# An antibody Fv against the loops of a DUF1905 protein

The site on this DUF1905 domain-containing protein, from an Acidimicrobiia bacterium, mixes aromatic rings with charged side chains and exposed loop backbone. A binder has to cover the rings without burying a charge or polar group that has no partner. All structures and binding outcomes described here are computational predictions, not measurements.

Target: MTDRDGGAGYSFSGRLFQTETEAAWVFVGLPAEAADEIAEATTPGRGFGSIRVTARIGSTEWQTSLFPSREFGTYLLPIKRAVRERERIDTGESADVWICLIEQ

Starting Fv: VH: QVQLVQSGAEVKETGESLNISCKVSGNEFDDAQFSWVRQMPGNGLEWMGRIHAGLDFENYRPSFQGHVTISADKSTSTAYLQWRSLKASDTAMYYCARRPFPSKGVFSNGEMSVIWGQGTMVTVSS VL: EIVMTQSPLTLPVTPGAPASISCRSSQSLLYVNGDNAVDWYLQKPGQSPQLLIYLGSNRDSGVPDRFSGSGSGTDFTLKISRVEAEDVGVYYCMQDFLRVDFGQGTRLEIK

Computed backbone of the complex, before any changes:
């Protein structure tokens, strides 16, 4: 993982994808190490809830939530259209993503 | 409709490498998840790891990390489980299992349409 | 790692009698949408595992309605209202977020 944020964030690369029924939604999935670190850093025993994060791609930061997806077996990070437009990325491309937990 | 056909039984010696396969019928391989599950003789099921073809990464149970490699070849619709160096304790039945790409949204725990292969028996003599 | 603990590990049952299998997870399996992400599998002798119940209480296609699942959070139960000879095998509870964790298995036997 990354060490550029003063110790609290996680970096990874992921491919942007959509699903049929949420055609307006674009996601990237957390790889196993990042997902494990997120899960360890959140309150145990709460089950699988959404987790509030600050996310960054390129020069664009935004706040959103990670959503647990059993079908994908990991947390999914939604990538807002405004972010995709600003950073000129789209479905099928890979992006370098940084995330950092915020107060839940 | 979708079937997983695993490669045949293997008899090997400790220290040998091995690659076993799980081939998907039809065109249902893309974007699916494939898990490998070990069942040692007389024992329960043990998940070893998976490959997320749609997300293009793998994850492993820590006890198997570094001992096995899980991979996939989309052009042949085949998932693989590989050992660089077999141990006697690798003697077991190995199943592959497929979970399809979610066609329904990501905000629900949707239907699980899991298909299992027939198993591959691996016997490792010391 | 989420530890899934089943009880009993061996369950002898008179034909036609009900059966109940308990599964306890080391942490909550409750998802944000209210679903409990526990599945139940049956492995009949000499066969691959087959899905019975998904998301705590939903029967997979073709599973008889004598099978039911219940529970929430960390405690889950599989019930068979009237056991038949074809129900013999090993039952596993399972969770599959991040990693996949199976219970130890419960061997259902006809006595």
């Amino acid at each position: 993982m990354t060490d550029r944020d003063g110790g609290a964030g996680y970096s990874f690369s992921g491919r942007l994808f959509q699903t049929e029924t949420e055609a307006a939604w674009v996601f990237v999935g957390l790889p196993a190490e990042a997902a494990d670190e997120i899960a360890e850093a959140t309150t145990p025993g709460r089950g699988f809830g959404s987790i509030r994060v600050t996310a960054r791609i390129g020069s664009t930061e935004w706040q959103t939530s990670l959503f647990p997806s059993r079908e994908f077996g990991t947390y999914l990070l939604p990538i807002k259209r405004a972010v995709r437009e600003r950073e000129r990325i789209d479905t099928g491309e890979s992006a370098d993503v940084w995330i950092c937990l915020i107060e839940q | 409709q979708v079937q997983l056909v695993q490669s045949g039984a293997e008899v090997k010696e400790t220290g040998e490498s091995l690659n076993i396969s799980c081939k998907v019928s039809g065109n249902e391989f893309d974007d699916a998840q494939f898990s490998w599950v070990r069942q040692m003789p007389g024992n329960g099921l043990e998940w070893m790891g998976r490959i997320h073809a749609g997300l293009d990464f793998e994850n492993y149970r820590p006890s198997f990390q570094g001992h096995v490699t899980i991979s996939a070849d989309k052009s042949t619709s085949t998932a693989y489980l590989q050992w660089r160096s077999l141990k006697a304790s690798d003697t077991a039945m190995y199943y592959c299992a497929r979970r399809p790409f979610p066609s329904k949204g990501v905000f629900s725990n949707g239907e699980m349409s899991v298909i299992w292969g027939q198993g591959t028996m691996v016997t490792v003599s010391s | 790692e989420i530890v899934m603990t089943q009880s009993p590990l061996t369950l002898p049952v008179t034909p036609g009698a009900p059966a109940s299998i308990s599964c306890r997870s080391s942490q909550s399996l409750l998802y944000v949408n209210g679903d409990n992400a526990v599945d139940w599998y049956l492995q009949k002798p000499g066969q691959s595992p087959q899905l019975l119940i998904y998301l705590g209480s939903n029967r997979d296609s073709g599973v008889p309605d004598r099978f039911s699942g219940s529970g929430s959070g960390t405690d889950f139960t599989l019930k068979i209202s009237r056991v038949e000879a074809e129900d013999v095998g090993v039952y596993y509870c399972m969770q599959d977020f991040l990693r996949v964790d199976f219970g130890q298995g419960t061997r259902l036997e006809i006595k």

Numbering runs sequentially along each chain. Binder residues carry VH or VL, and unprefixed residues belong to the target. Each trial edits the parent, the best design so far, and is compared with it.

## CDR-L3 and the surroundings of R70

Trial 1, VL D96→P/L98→Y, gives a large predicted loss. In the parent, VL D96 forms a salt bridge with R70, and VL L98 rests against A35, T74 and Y75. Proline removes the charge and constrains the loop, while tyrosine adds bulk. The variant has no reliable pose, and either edit could be responsible.

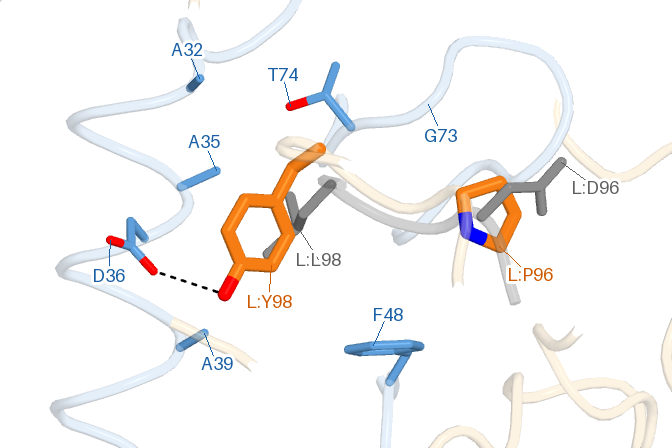
VL D96→P/L98→Y near A35, F48 and T74, with old side chains gray, new ones orange and target residues blue. Each close-up shows one of several predicted models, with close polar atoms joined by dashes; some don't hold up in repeat predictions, and the text doesn't count them.

In trial 2, VL L55→Q/F97→Y scores far below the parent. VL L55 lies against R70, and VL F97 is surrounded by F48, P68, S69 and G73 to Y75. Both edits put polar groups into packing positions, but no dependable complex emerges to show where they go.

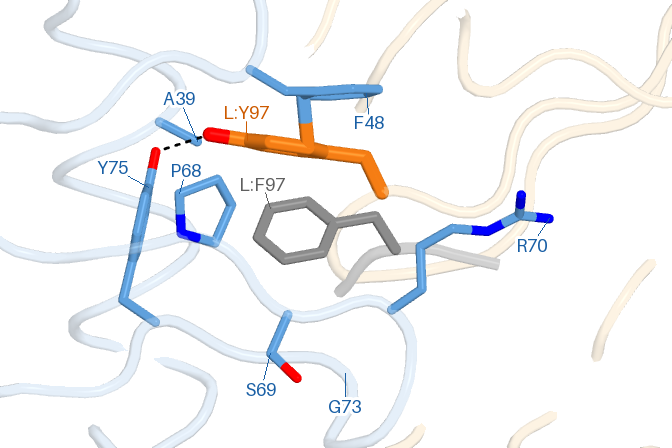
VL F97→Y among F48, P68, S69 and Y75.

Trial 3 makes VL D96→F alone, and the predicted loss is large. Phenylalanine could lie against an arginine but cannot neutralize it. The binding mode becomes uncertain, suggesting that R70 needs the carboxylate, or that a ring does not fit here.

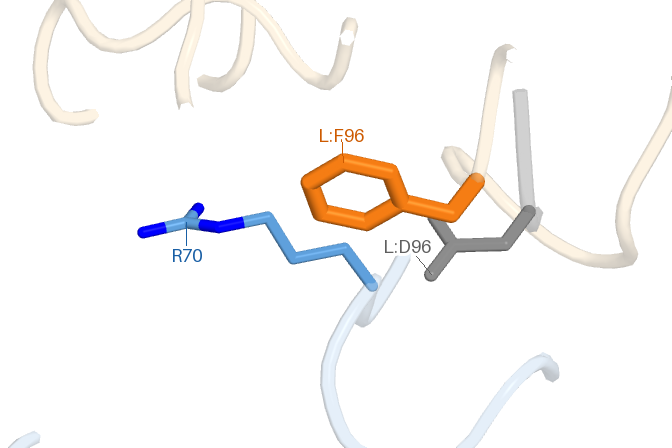
VL D96→F beside R70.

Trial 4, VH R99→D/N109→E with VL R99→Q, also falls far below the parent. Adding acids looks reasonable, since VH R99 sits near the like charge of R70. However, both VH residues hydrogen-bond to the R70 backbone, the new acids may repel E71, and VL R99 gives up a salt bridge with D36. No trustworthy pose separates these possibilities.

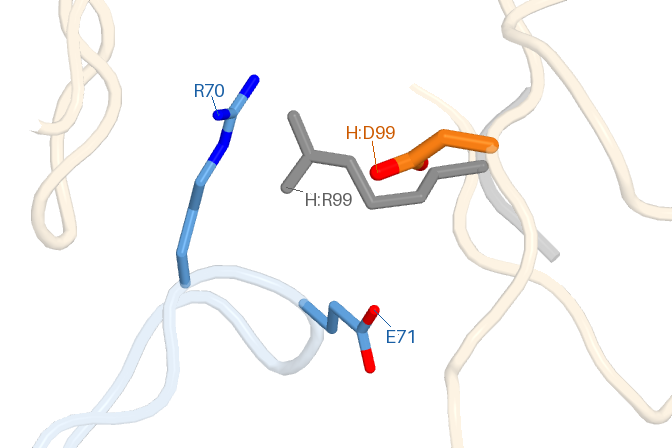
VH R99→D near R70 and E71, with the variant overlaid on the parent's pose.

## CDR-H3 and the aromatic patches

VH G105→Y, in trial 5, scores level with the parent and is not kept. The glycine grazes T19, T21, E22 and E71, and the tyrosine only brushes E71. VH R99 loses its hydrogen bond to R70. There seems to be room for a ring, but little for it to cover.

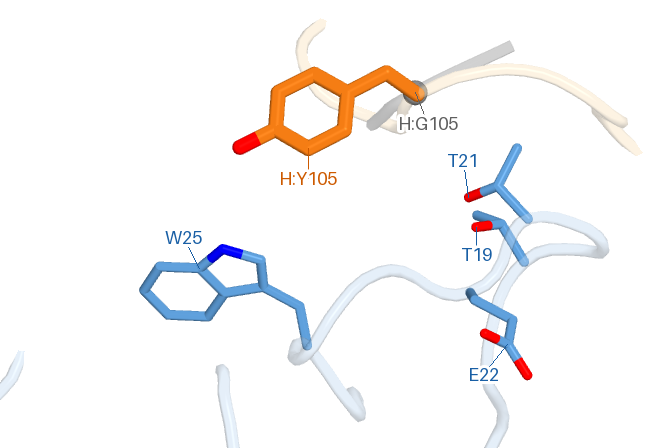
VH G105→Y near T19, T21, E22 and W25.

Trial 6, VL Q27→L/L55→P/F97→Q, brings a large predicted loss and no well-defined complex. VL Q27 has only marginal contact with F48, whereas the other two residues pack on R70 and the F48 patch. A proline in CDR-L2 or a buried amide could each be costly.

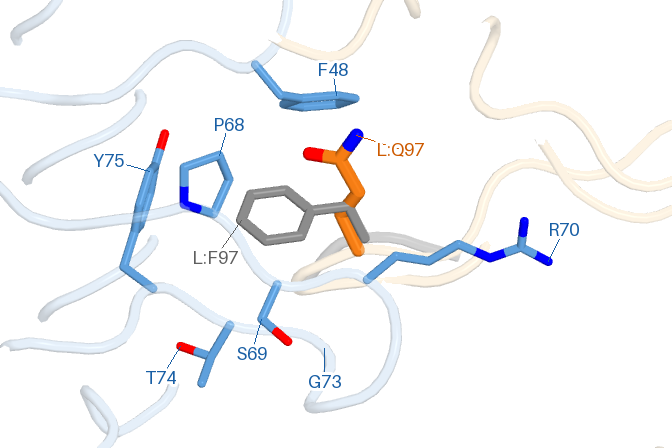
VL F97→Q among F48, P68 and Y75, with the variant overlaid on the parent's pose.

Trial 7 combines VH F57→L/F107→Y with VL L98→F and scores below the parent. VL F98 extends its reach to A39, F48 and G73, but the VH side loosens. VH L57 only skims the L30 and T74 surface that phenylalanine covers, and VH Y107 no longer holds against E22, W25, F27 and F67. Those lost contacts probably outweigh the new ones.

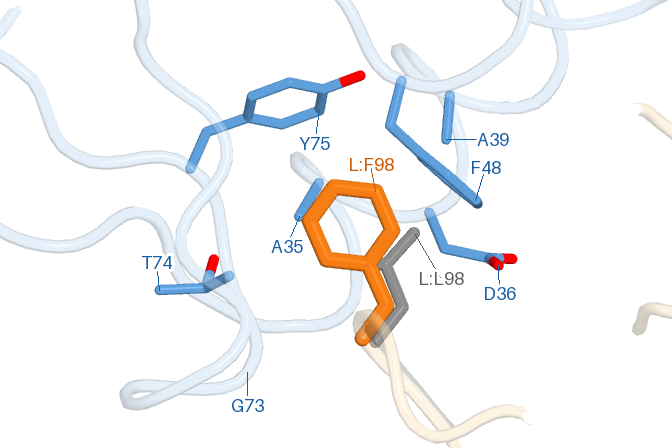
VL L98→F near A35, A39, F48 and Y75.

Trial 8 isolates VL F97→Y, which produces a large predicted loss. One added hydroxyl leaves the pose unresolved, so this edit could account for trial 2 by itself. The enclosed space between F48, P68 and Y75 probably offers the hydroxyl neither room nor a partner.

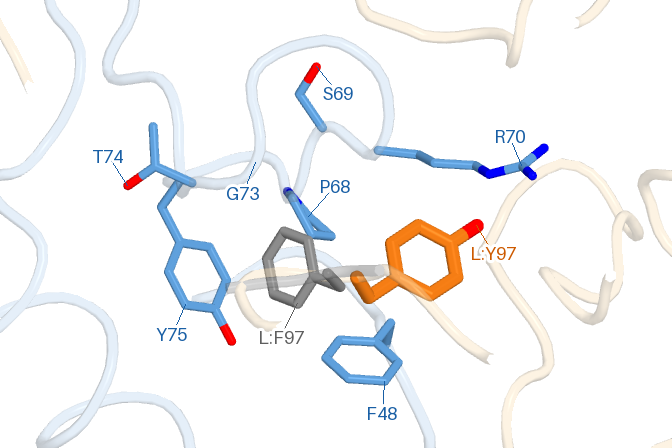
VL F97→Y alongside F48, P68, T74 and Y75.

With VL V32→Y, trial 9 delivers a predicted gain and becomes the parent. The backbone hydrogen bond to F48 and the contact with G49 persist, and the ring now reaches F67 and P68. VL I2 also meets F48, although VH R99 loses its bond to R70. The benefit likely comes from covering nonpolar surface beyond the reach of valine.

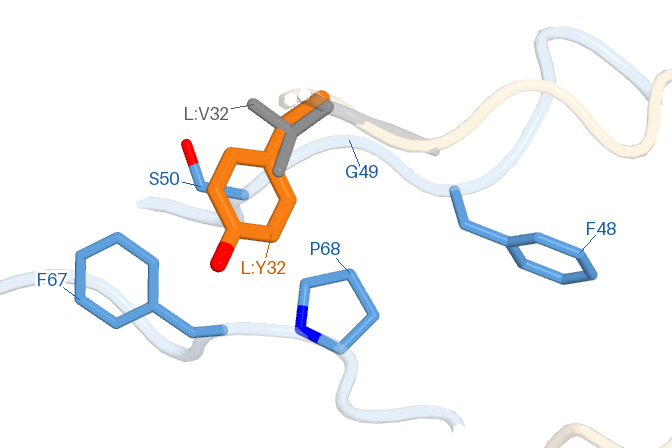
VL V32→Y near F48, G49, F67 and P68.

## The VH loops around F72 and T21

Trial 10, VH L55→V/G105→A with VL D39→G, scores far below the new parent. Valine keeps contact with F72 but not F17, and alanine loses the backbone hydrogen bond that VH G105 now makes to T21. VL G39 forfeits a salt bridge with R70, and the VH V106 bond to E22 also goes. With several contacts broken together, no single cause stands out.

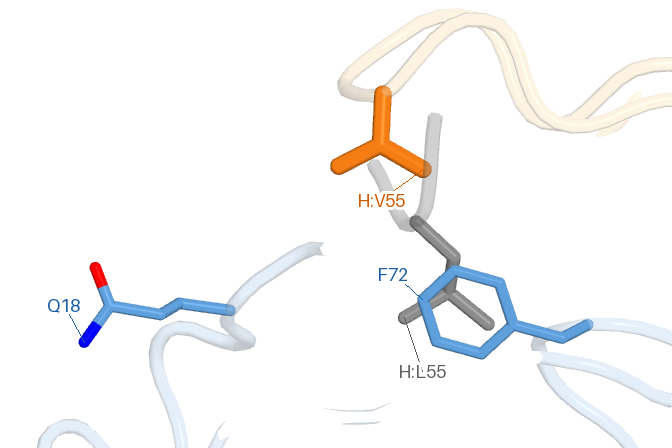
VH L55→V near Q18 and F72, with the parent overlaid on the new pose.

Trial 11, VH G54→K/F101→Y with VL R99→K, yields a predicted gain, and all three edits are carried forward. VH K54 lies against F17 and F72, where glycine has no lasting contact. VH Y101 stays on F72 and trades F17 for T19, while VL K99 preserves the salt bridge with D36. The added packing may help, though the edits are not tested separately.

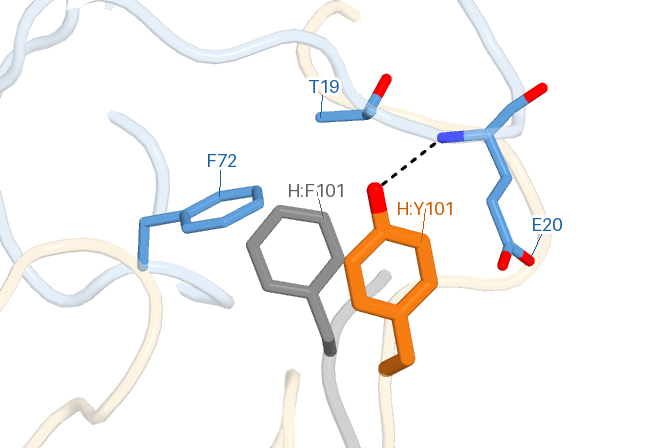
VH F101→Y near T19, E20 and F72, with the parent overlaid on the new pose.

In trial 12, VH F57→N/P102→K with VL Y31→L makes no clear difference, and the parent stays. VH N57 leaves T74, VH K102 leaves E71 and F72, and VL L31 keeps F48 but not P68 or R70. New contacts from VH Y101 to R70 and E71, and from VH V106 to F67, may compensate, but they do not fully explain the result.

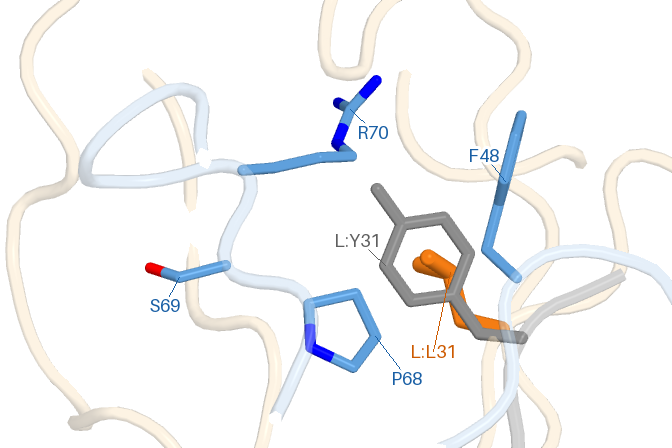
VL Y31→L beside F48, P68, S69 and R70.

VH S103→T ties with the parent in trial 13 and is set aside. Both side chains merely graze T21, so the extra methyl group apparently finds nothing to pack against.

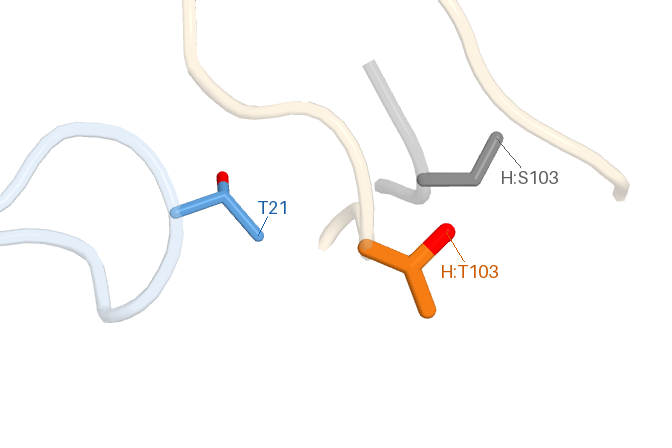
VH S103→T next to T21.

## The VL loops along F48 and R70

Trial 14, VH S103→P with VL F97→G, scores above the parent and replaces it. The proline packs on E71 and may stiffen CDR-H3. Glycine gives up the ring's extensive packing, but its neighbors adjust: VL L98 moves from A35 to F48 and P68, VL Y31 hydrogen-bonds to the S69 backbone, and VH F57 and VH N59 engage G73. VH K54 loses F17. Removing the ring may relieve crowding, consistent with the intolerance of tyrosine there, although neither edit can be credited alone.

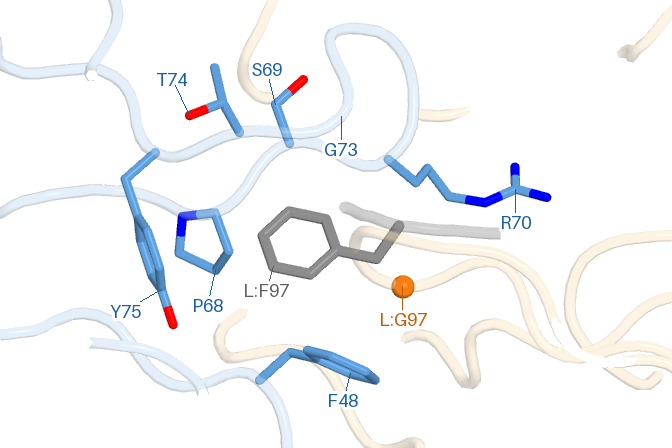
VL F97→G among F48, P68, S69 and Y75.

Trial 15, VL D96→R/L98→F, results in a large predicted loss, with no credible pose. Arginine replaces the salt bridge to R70 with a like charge, and phenylalanine enlarges a residue already fitted against F48, P68, T74 and Y75. Repulsion is a plausible cause, given trial 3, but crowding may contribute.

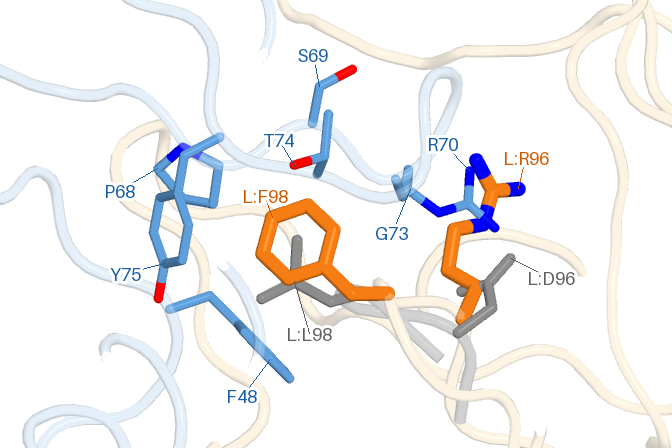
VL D96→R/L98→F near R70, F48 and Y75, with the variant overlaid on the parent's pose.

For VL Y31→A, trial 16 shows a predicted loss. The tyrosine packs on F48 and P68 to R70 and hydrogen-bonds to the S69 and R70 backbone, whereas alanine hardly reaches F48. CDR-H3 also loses its hold on W25 and F27 and a bond to E22. Since leucine is tolerated in trial 12, with other edits and an earlier parent, side-chain bulk may matter more than the ring itself.

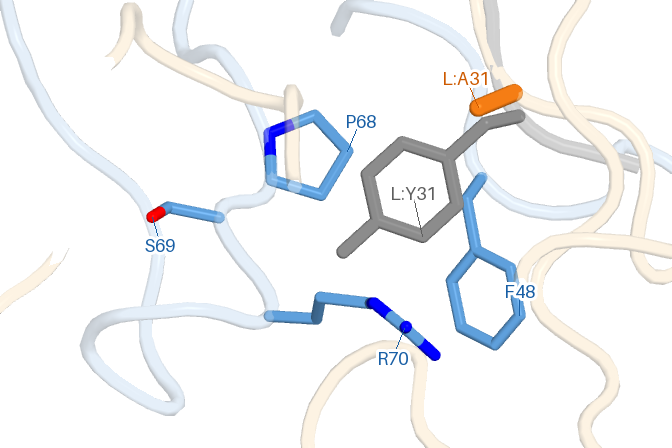
VL Y31→A beside F48, P68, S69 and R70.

Trial 17, VH P102→R with VL G97→E/K99→Y, lands far below the parent. It replaces a proline resting on E20, puts an acid where glycine skirts F48, S69 and R70, and removes the charge paired with D36. The complex cannot be placed with confidence, so each edit remains suspect.

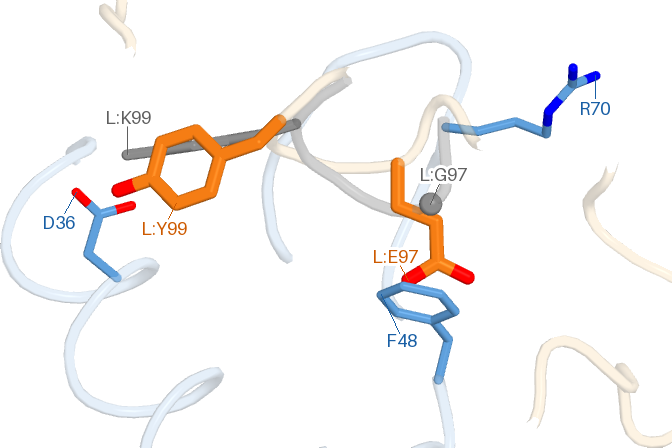
VL G97→E/K99→Y near D36, F48 and R70, with the variant overlaid on the parent's pose.

## The assembled interface

The best design is that of trial 14, carrying VH G54→K/F101→Y/S103→P and VL V32→Y/F97→G/R99→K. It scores far above the starting Fv, and its interface is modelled with confidence.

Final Fv: VH: QVQLVQSGAEVKETGESLNISCKVSGNEFDDAQFSWVRQMPGNGLEWMGRIHAKLDFENYRPSFQGHVTISADKSTSTAYLQWRSLKASDTAMYYCARRPYPPKGVFSNGEMSVIWGQGTMVTVSS VL: EIVMTQSPLTLPVTPGAPASISCRSSQSLLYYNGDNAVDWYLQKPGQSPQLLIYLGSNRDSGVPDRFSGSGSGTDFTLKISRVEAEDVGVYYCMQDGLKVDFGQGTRLEIK

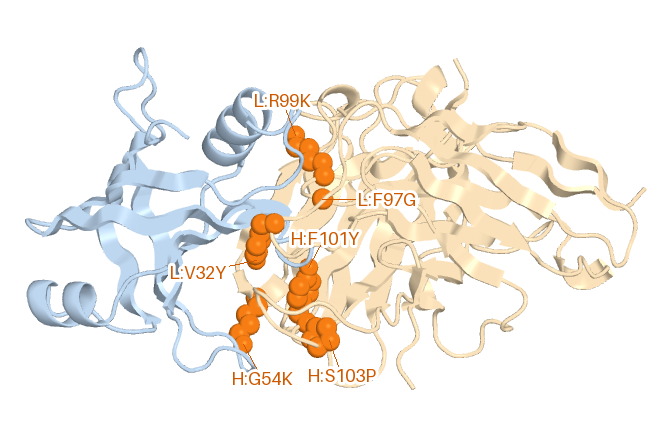
The final complex, with the target pale blue, the binder pale orange and side chains that differ from the start as orange spheres.

The predictions favor acids at VL D96 and VL D39 to pair with R70, and a base at VL K99 for D36. They favor large side chains at VL Y31 and VL Y32 over F48 and P68, with backbone hydrogen bonds from CDR-L1 to F48. Glycine at VL 97, beside leucine at VL 98, suits the neighboring cleft, at least alongside VH P103.

On the VH side, the modelled interface relies on nonpolar or aromatic residues: VH L55 and VH Y101 on F72, and VH V106 and VH F107 on F27, with the latter also covering W25 and F67. The CDR-H3 backbone bonds to T21 and E22, while added bulk at VH 105 brings no predicted benefit.

The clearest things to avoid are replacing VL D96, placing tyrosine at VL 97 and trimming VL Y31 to alanine. Removing the charge at VL 39 or VL 99 also looks unfavorable, though that evidence comes only from combined edits.